Designing a minibinder for a Halomonas NUDIX domain-containing protein

The binder covered an exposed strand of this Halomonas NUDIX domain-containing protein, together with nearby loops and a helical patch bearing arginines. All structures and effects reported here were computed with a structure prediction model, not measured.

Target: MSIHEEEEVKPIPAVAAALVHQDRVLTIRRRNPPNAGMLALPGGRLEPGETLFEAARRELYEETGLTAGPERVLTAIDQLQHDEKGRLLSHYVIVVVSCRWTGGNAMAGDDASEMLWLDERQVREEPDLCASARRVALLLLEPQAIR

Starting binder, 74 residues: SIIFFLETIDVSPELAKELIKKVKELLKNPEKKEEFFKIAKEFQKKLGVSVYENKDYIELSVDASLAEEFLASL

Co-folded model of the target and the binder:
């Protein structure tokens, strides 16, 4: 039995908030690496004791000023990073939570963060949208079997 | 030698290792490195690969949707 845990990369639970309003998905432009300058869904790590829904609501508010009602888990994504020697550097398990806009309004303060609401065509065609965010946004915006 | 990082989204460990091996090989030769970036930039327009470089490192991001096609193009 080892008393000292070796430093190993552990999966980190995180959420992404997929907020839909009037057939548009909310995205934010990232300022910093990784993927600086790309559009992605709002999101971040779970805090201790926080449920997936609480995390989605919190991250959405922190990054955009909007409040929303989380509705369901859509999917989960494995995001891994390796170095040139094949060593795993990070592993995020990102649970995507669909949300419905309920309030808050960044328009009143002219949000300095880059926020874009993308309709289905824009989701398909926007070159700045991260591939994982595009895939999730399409799940939300394409005609679906009756809910 | 150039430090690079591979980010993958829903890509199998086996395919990720193949990508790392191939890219590492290409980065050793200046002409092949230039061709790698040309291909990666073309795939970036297809929306499932992105590449970033600065003086310290290269970062490559590959989504499952394009991973096999991208590898085959290298």
């Amino acid at each position: 039995m080892s008393i000292h845990e070796e430093e190993e990369v552990k999966p980190i639970p995180a959420v992404a908030a997929a907020l839909v309003h009037q057939d548009r998905v909310l995205t934010i432009r990232r300022r910093n690496p990784p993927n600086a300058g790309m559009l992605a869904l709002p999101g971040g790590r779970l805090e201790p004791g926080e449920t997936l829904f609480e995390a989605a609501r919190r991250e959405l508010y922190e990054e955009t000023g909007l409040t929303a009602g989380p509705e369901r888990v859509l999917t989960a994504i494995d995001q891994l990073q390796h170095d040139e020697k094949g060593r795993l550097l990070s592993h995020y398990v990102i649970v995507v939570v669909s949300c419905r806009w309920t309030g808050g309004n960044a328009m009143a303060g002219d949000d300095a963060s880059e926020m874009l609401w993308l309709d289905e065509r824009q989701v398909r065609e926007e070159p700045d949208l991260c591939a994982s965010a595009r895939r999730v946004a399409l799940l939300l915006l394409e005609p679906q079997a009756i809910r | 030698s150039i430090i690079f990082f591979l980010e993958t989204i829903d890509v199998s460990p086996e395919l990720a290792k193949e990508l790392i091996k191939k890219v590492k090989e290409l980065l050793k030769n200046p002409e092949k490195k230039e061709e790698f970036f040309k291909i990666a930039k073309e795939f970036q327009k297809k929306l499932g690969v992105s590449v970033y470089e600065n003086k310290d490192y290269i970062e490559l991001s590959v989504d499952a949707s394009l991973a096999e096609e991208f590898l085959a193009s290298l």

At the start, binder Phe4, Leu6, Thr8 and Asp10 formed backbone hydrogen bonds with target Glu84, His82, Leu80 and Asp78, respectively. Binder Asp10 and Asp63 made salt bridges with target Arg135. Each trial was compared with the best design so far, called the reference, and all replacements were in the binder.

Trial 1. With F5Y, T8K and D63E, predicted affinity fell sharply. Phe5 had rested against target Asp83 and Leu89, Thr8 had paired with Leu80, and Asp63 had bridged to Arg135. The variant could not be placed reliably, and the loss could not be assigned to one replacement.

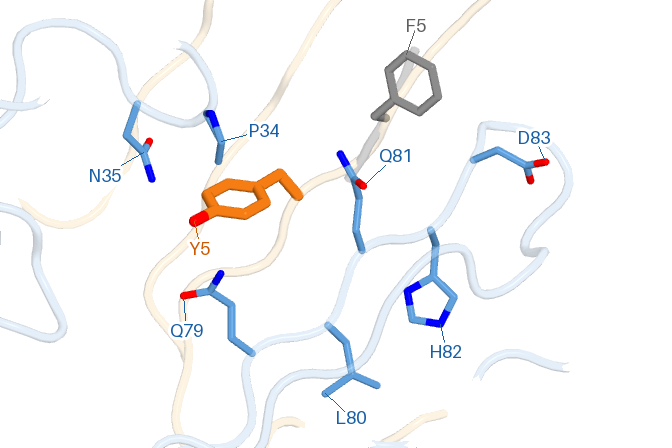
F5Y overlaid on the reference pose near target Gln81, His82 and Asp83, with the old side chain gray, the new one orange and target residues blue. These views use one predicted model apiece and draw its polar contacts as dashes; the text goes by what most predictions agree on, which may be fewer bonds.

Trial 2. A64S left predicted affinity essentially unchanged. Loop residue Ala64 had no stable target contact, and serine only grazed target Arg135. Binder Asp63 lost its salt bridge to that arginine, suggesting that this ion pair was dispensable here. The reference stayed.

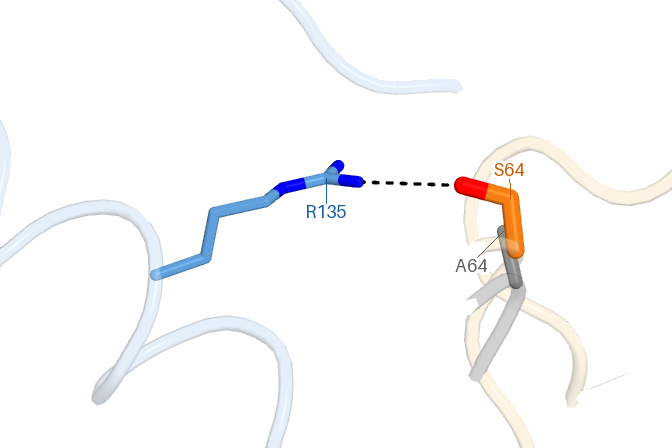
A64S beside target Arg135.

Trial 3. F5M and E7Q were predicted to be tolerated, without gain. Met5 kept contact with target Leu89 but not Asp83. Gln7 preserved the hydrogen bond to target Gln79 and added one to Asn35, so a neutral amide seemed adequate there. Binder Phe4, however, lost its backbone bond to target Glu84. Neither replacement was kept.

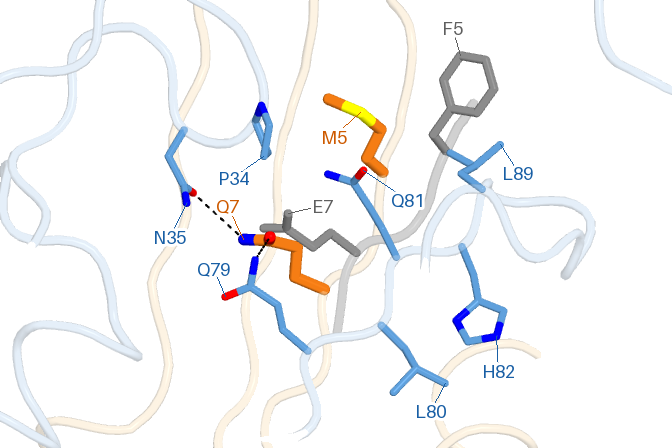
F5M and E7Q near target Asn35, Gln79, Gln81 and Leu89.

Trial 4. L47S with E59Q was computed to be neutral. Serine still lay against target Arg134, as the larger leucine had. Gln59 hydrogen-bonded to target Asn35 and Gln81, which Glu59 had only brushed, but these bonds brought no net benefit. The reference stayed.

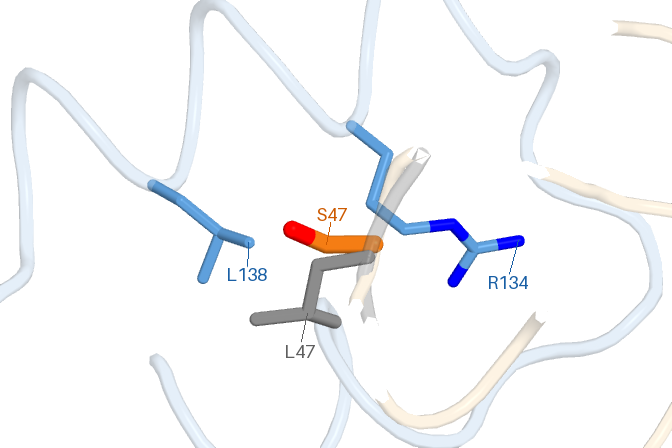
L47S near target Arg134 and Leu138, with the old binder overlaid on the new pose.

Trial 5. With F5Y, Y52R and E59M, predicted affinity rose, and the variant became the reference. Tyr52, on the binder's second strand, had made no lasting contact. Arg52 reached target Gly37 and Met38, hydrogen-bonded to the Ala36 backbone and formed a salt bridge with Asp128. Binder Ser50 also gained hydrogen bonds to target Leu129 and Arg134, and Gln44 met Pro127. Tyr5 retained Leu89, while Met59 remained peripheral. The long, charged arginine was a plausible contributor, though it was not isolated. Tyr5 alone now seemed an unlikely explanation for trial 1.

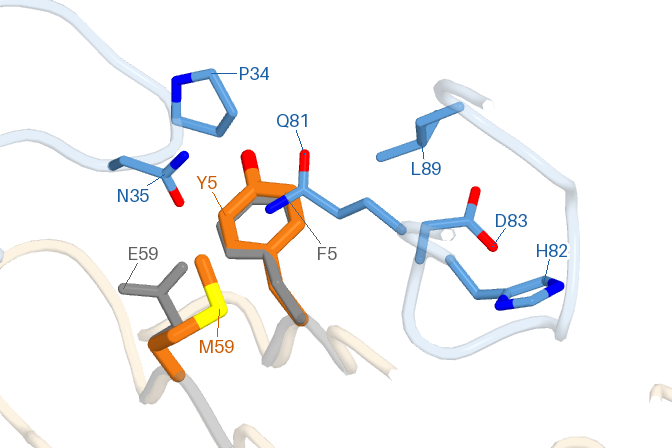
F5Y and E59M near target Pro34, Asn35, Gln81 and Leu89, with the old binder overlaid on the new pose.

Trial 6. The A72K variant was predicted to bind more weakly and was dropped. Neither side chain at this third-helix position held a target contact. Yet the binder shifted: Phe4 paired with target His82 instead of Glu84, and Tyr5 left Leu89 for Pro34. Local contacts did not explain this slip along the strand.

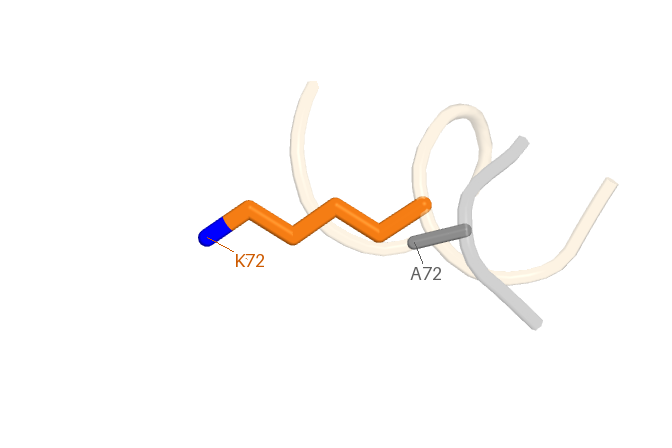
A72K, with no target residue close enough to be drawn.

Trial 7. L6N with I20L was computed to be strongly unfavorable and was discarded. Asn6 kept the backbone bond to target His82, but Leu20, in the first helix, lost the packing Ile20 had made on that histidine. The contacts of binder Gln44 and Ser50 also vanished. A polar residue at 6 or a differently branched one at 20 may have disturbed packing between strand and helix.

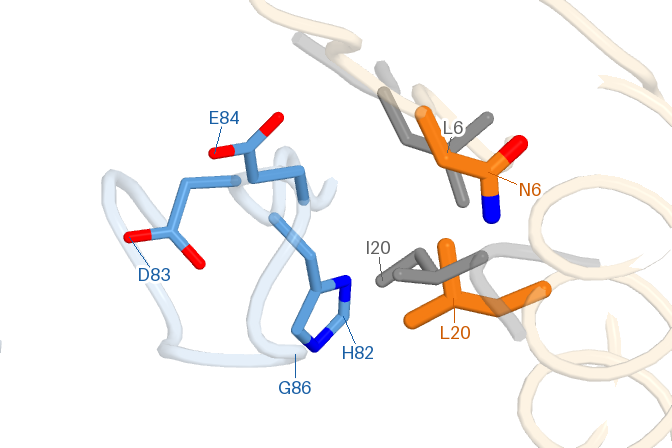
L6N and I20L near target His82, Asp83, Glu84 and Gly86.

Trial 8. L6Q alone made predicted affinity fall steeply and was not kept. The strand slid by two residues: Gln6 paired with target Leu80 instead of His82, displacing binder Thr8, and Ile2 took over Glu84 from Phe4. Together with trial 7, this suggested that leucine's hydrophobic side chain helped seat the strand, although its listed bond used only the backbone.

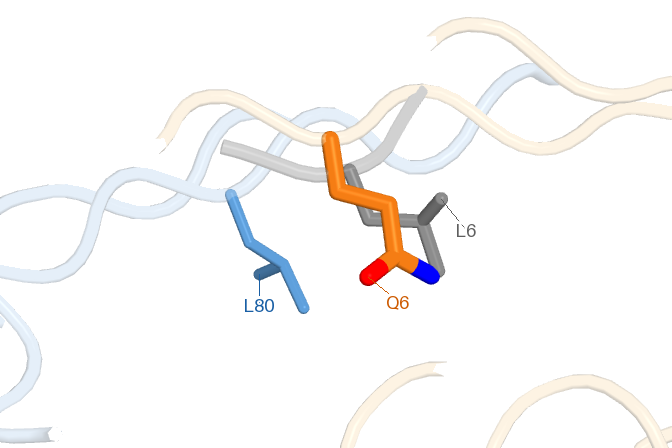
L6Q beside target Leu80, with the old binder overlaid on the new pose.

Trial 9. L47I and D63L were predicted to be severely damaging, and the reference stayed. Leu47 had nestled against target Arg124, Arg134 and Leu138, and Asp63 had paired with Arg135. No dependable pose emerged. Since serine at 47 and loss of the salt bridge had each been tolerated earlier, isoleucine's branching or a hydrophobic side chain beside Arg135 might have been responsible.

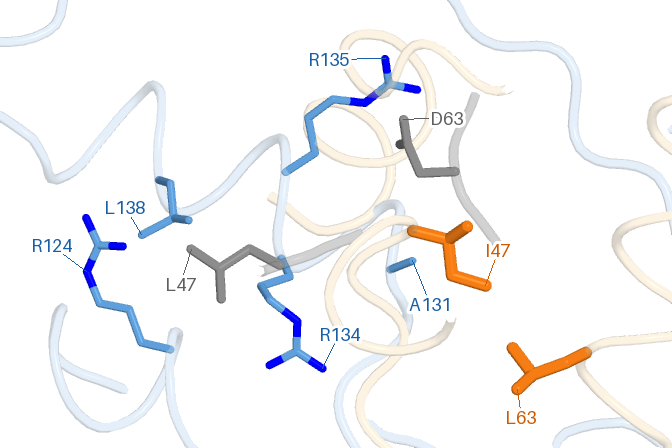
L47I and D63L overlaid on the reference pose near target Arg124, Arg134, Arg135 and Leu138.

Trial 10. Predicted affinity fell heavily with E7P, which was discarded. Glu7 had hydrogen-bonded to target Gln79 from the middle of the pairing strand, and the variant's placement was uncertain. Proline lacks a backbone NH and restricts the chain, so it probably distorted the strand as well as removing that bond.

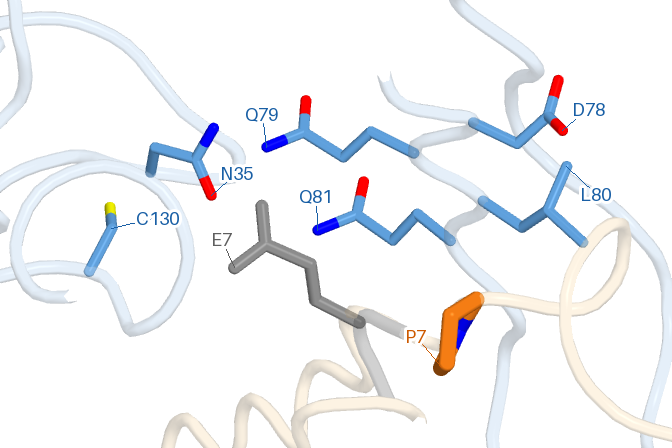
E7P overlaid on the reference pose near target Gln79, Leu80 and Gln81.

Trial 11. E7Q, Q44S and S61Q together produced no clear change in predicted affinity. Gln7 bonded to target Gln81 instead of Gln79, and Ser44 gave up Pro127. Where Ser61 had merely skimmed target Ala131, Gln61 bonded to its backbone and to Asn35, and lay against Cys130. Gains and losses may have cancelled, and none of the three was retained.

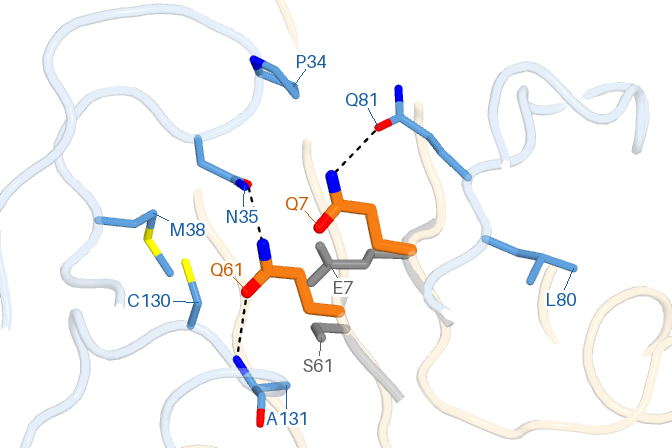
E7Q and S61Q near target Asn35, Gln81, Cys130 and Ala131.

Trial 12. I20R with D63E was computed to be unfavorable and was set aside. Glu63 preserved the salt bridge to target Arg135, but Arg20 lost His82 and only grazed Leu80. The strand slipped again, with binder Phe4 pairing to target His82. Lost hydrophobic packing at 20 was a possible cause, though D63E had also been present in trial 1.

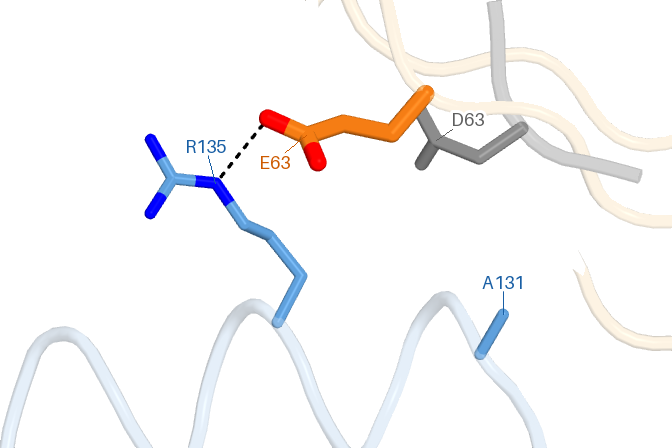
D63E near target Ala131 and Arg135.

Trial 13. The S61E variant was predicted to bind more tightly and became the reference. On the third strand, glutamate reached farther than serine, packing against target Cys130 and Ala131 and hydrogen-bonding to the Ala131 backbone. A carboxylate could suit the exposed backbone amides where this target helix begins. Glutamine had made similar contacts without net gain, but alongside other replacements. The improvement came despite loss of the binder's Gln44 and Ser50 contacts.

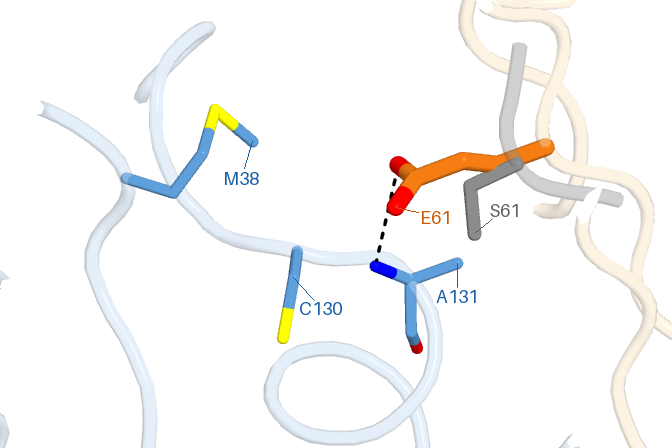
S61E near target Met38, Cys130 and Ala131.

Trial 14. K24E was computed to be highly unfavorable and was dropped. Lys24, on the first helix, had only light contact with target Glu84 and Lys85, yet the variant had no trustworthy pose. Reversing the charge near target Glu84 may have introduced repulsion.

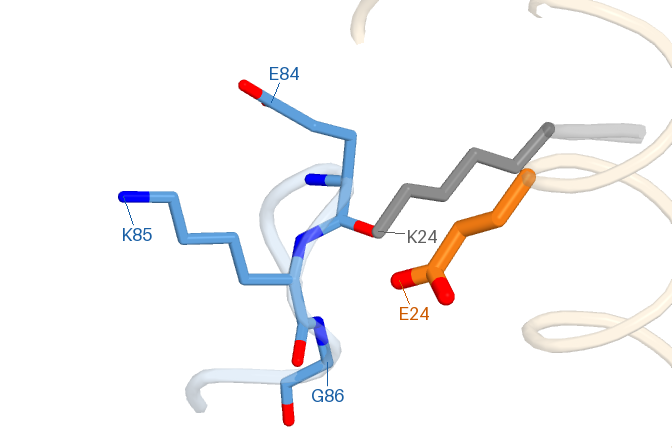
K24E overlaid on the reference pose near target Glu84, Lys85 and Gly86.

Trial 15. With L6H, R52Y and Y57R, predicted affinity fell sharply, leaving the reference in place. Leu6 had paired with target His82, Arg52 had leaned on Met38, and Tyr57 had brushed Pro34. No reliable complex was obtained. The result fitted the earlier losses with polar residues at 6, but the other replacements could have contributed.

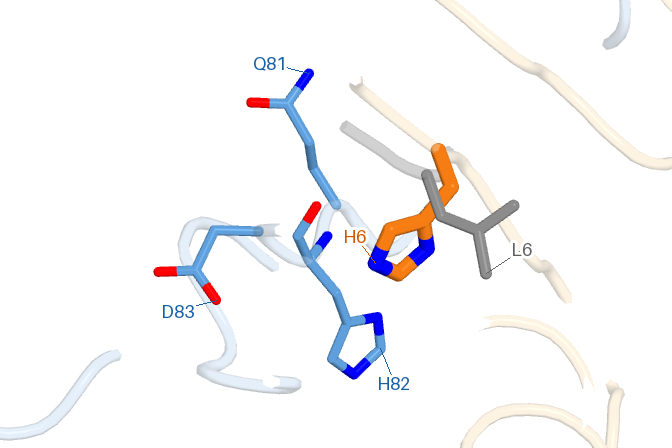
L6H overlaid on the reference pose near target Gln81, His82 and Asp83.

Trial 16. I3P and K17L were predicted to be advantageous, and both entered the reference. Pro3, just ahead of the pairing strand, touched target Glu84 as lightly as isoleucine had. Lys17 had lacked a stable contact, whereas Leu17 packed on target Gly86. Leucine may have covered the exposed glycine backbone, and proline may have stiffened the binder's terminus, but their effects were not separated.

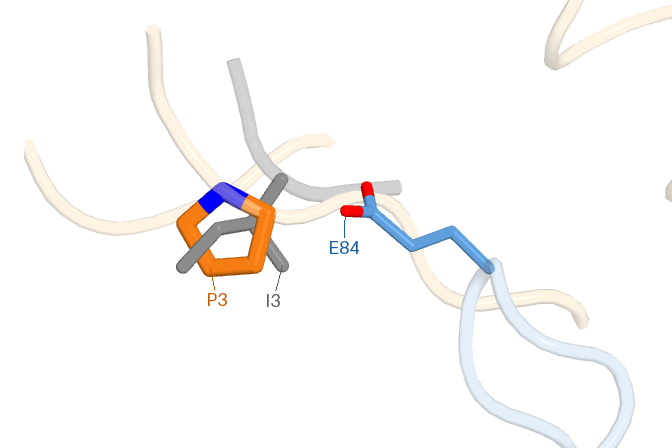
I3P beside target Glu84.

Trial 17. I20T was predicted to weaken binding and was not kept. Ile20 had spanned target His82, Glu84 and Gly86, while the smaller, polar threonine retained only Glu84. Binder Leu17 also lost Gly86. This single replacement supported a role for isoleucine's bulk and shape in holding the helix against the target.

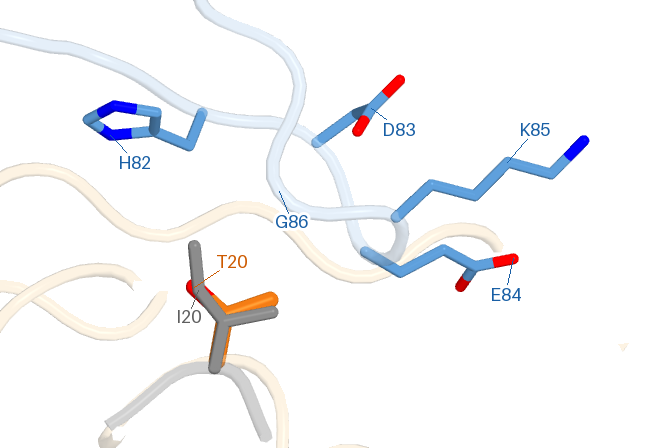
I20T near target His82, Glu84 and Gly86.

The best design came from trial 16 and carried I3P, F5Y, K17L, Y52R, E59M and S61E. It was predicted to bind far more tightly than the starting binder, with a confidently modelled interface.

Final binder: SIPFYLETIDVSPELALELIKKVKELLKNPEKKEEFFKIAKEFQKKLGVSVRENKDYIMLEVDASLAEEFLASL

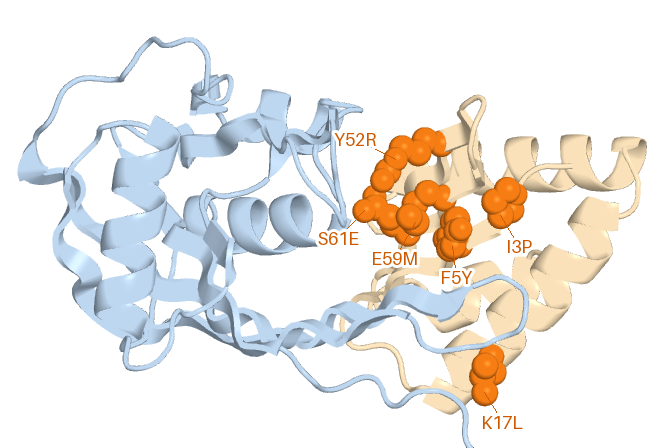
The final complex, with the target pale blue, the binder pale orange and side chains differing from the start as orange spheres.

The predictions favored a binder strand paired through positions 4, 6, 8 and 10 with target Glu84, His82, Leu80 and Asp78. Along it, they favored leucine at 6, an aromatic residue or methionine at 5 against target Leu89, and glutamate or glutamine at 7. Binder Ile9 packed on target Ile77, Gln79 and Ser132, and Asp10 paired with Arg135, though neither was varied.

Around the strand, the clearest preferences were isoleucine at 20, lysine over glutamate at 24, and glutamate at 61 against target Cys130 and Ala131. Leu17 on target Gly86, Arg52 on Met38 and Asp63 near Arg135 had support only from combined replacements. The predictions argued against proline at 7, polar residues at 6 or 20, a negative charge at 24 and lysine at 72. Added hydrogen bonds did not by themselves ensure a gain, and every variant in which the strand slipped was predicted to bind more weakly.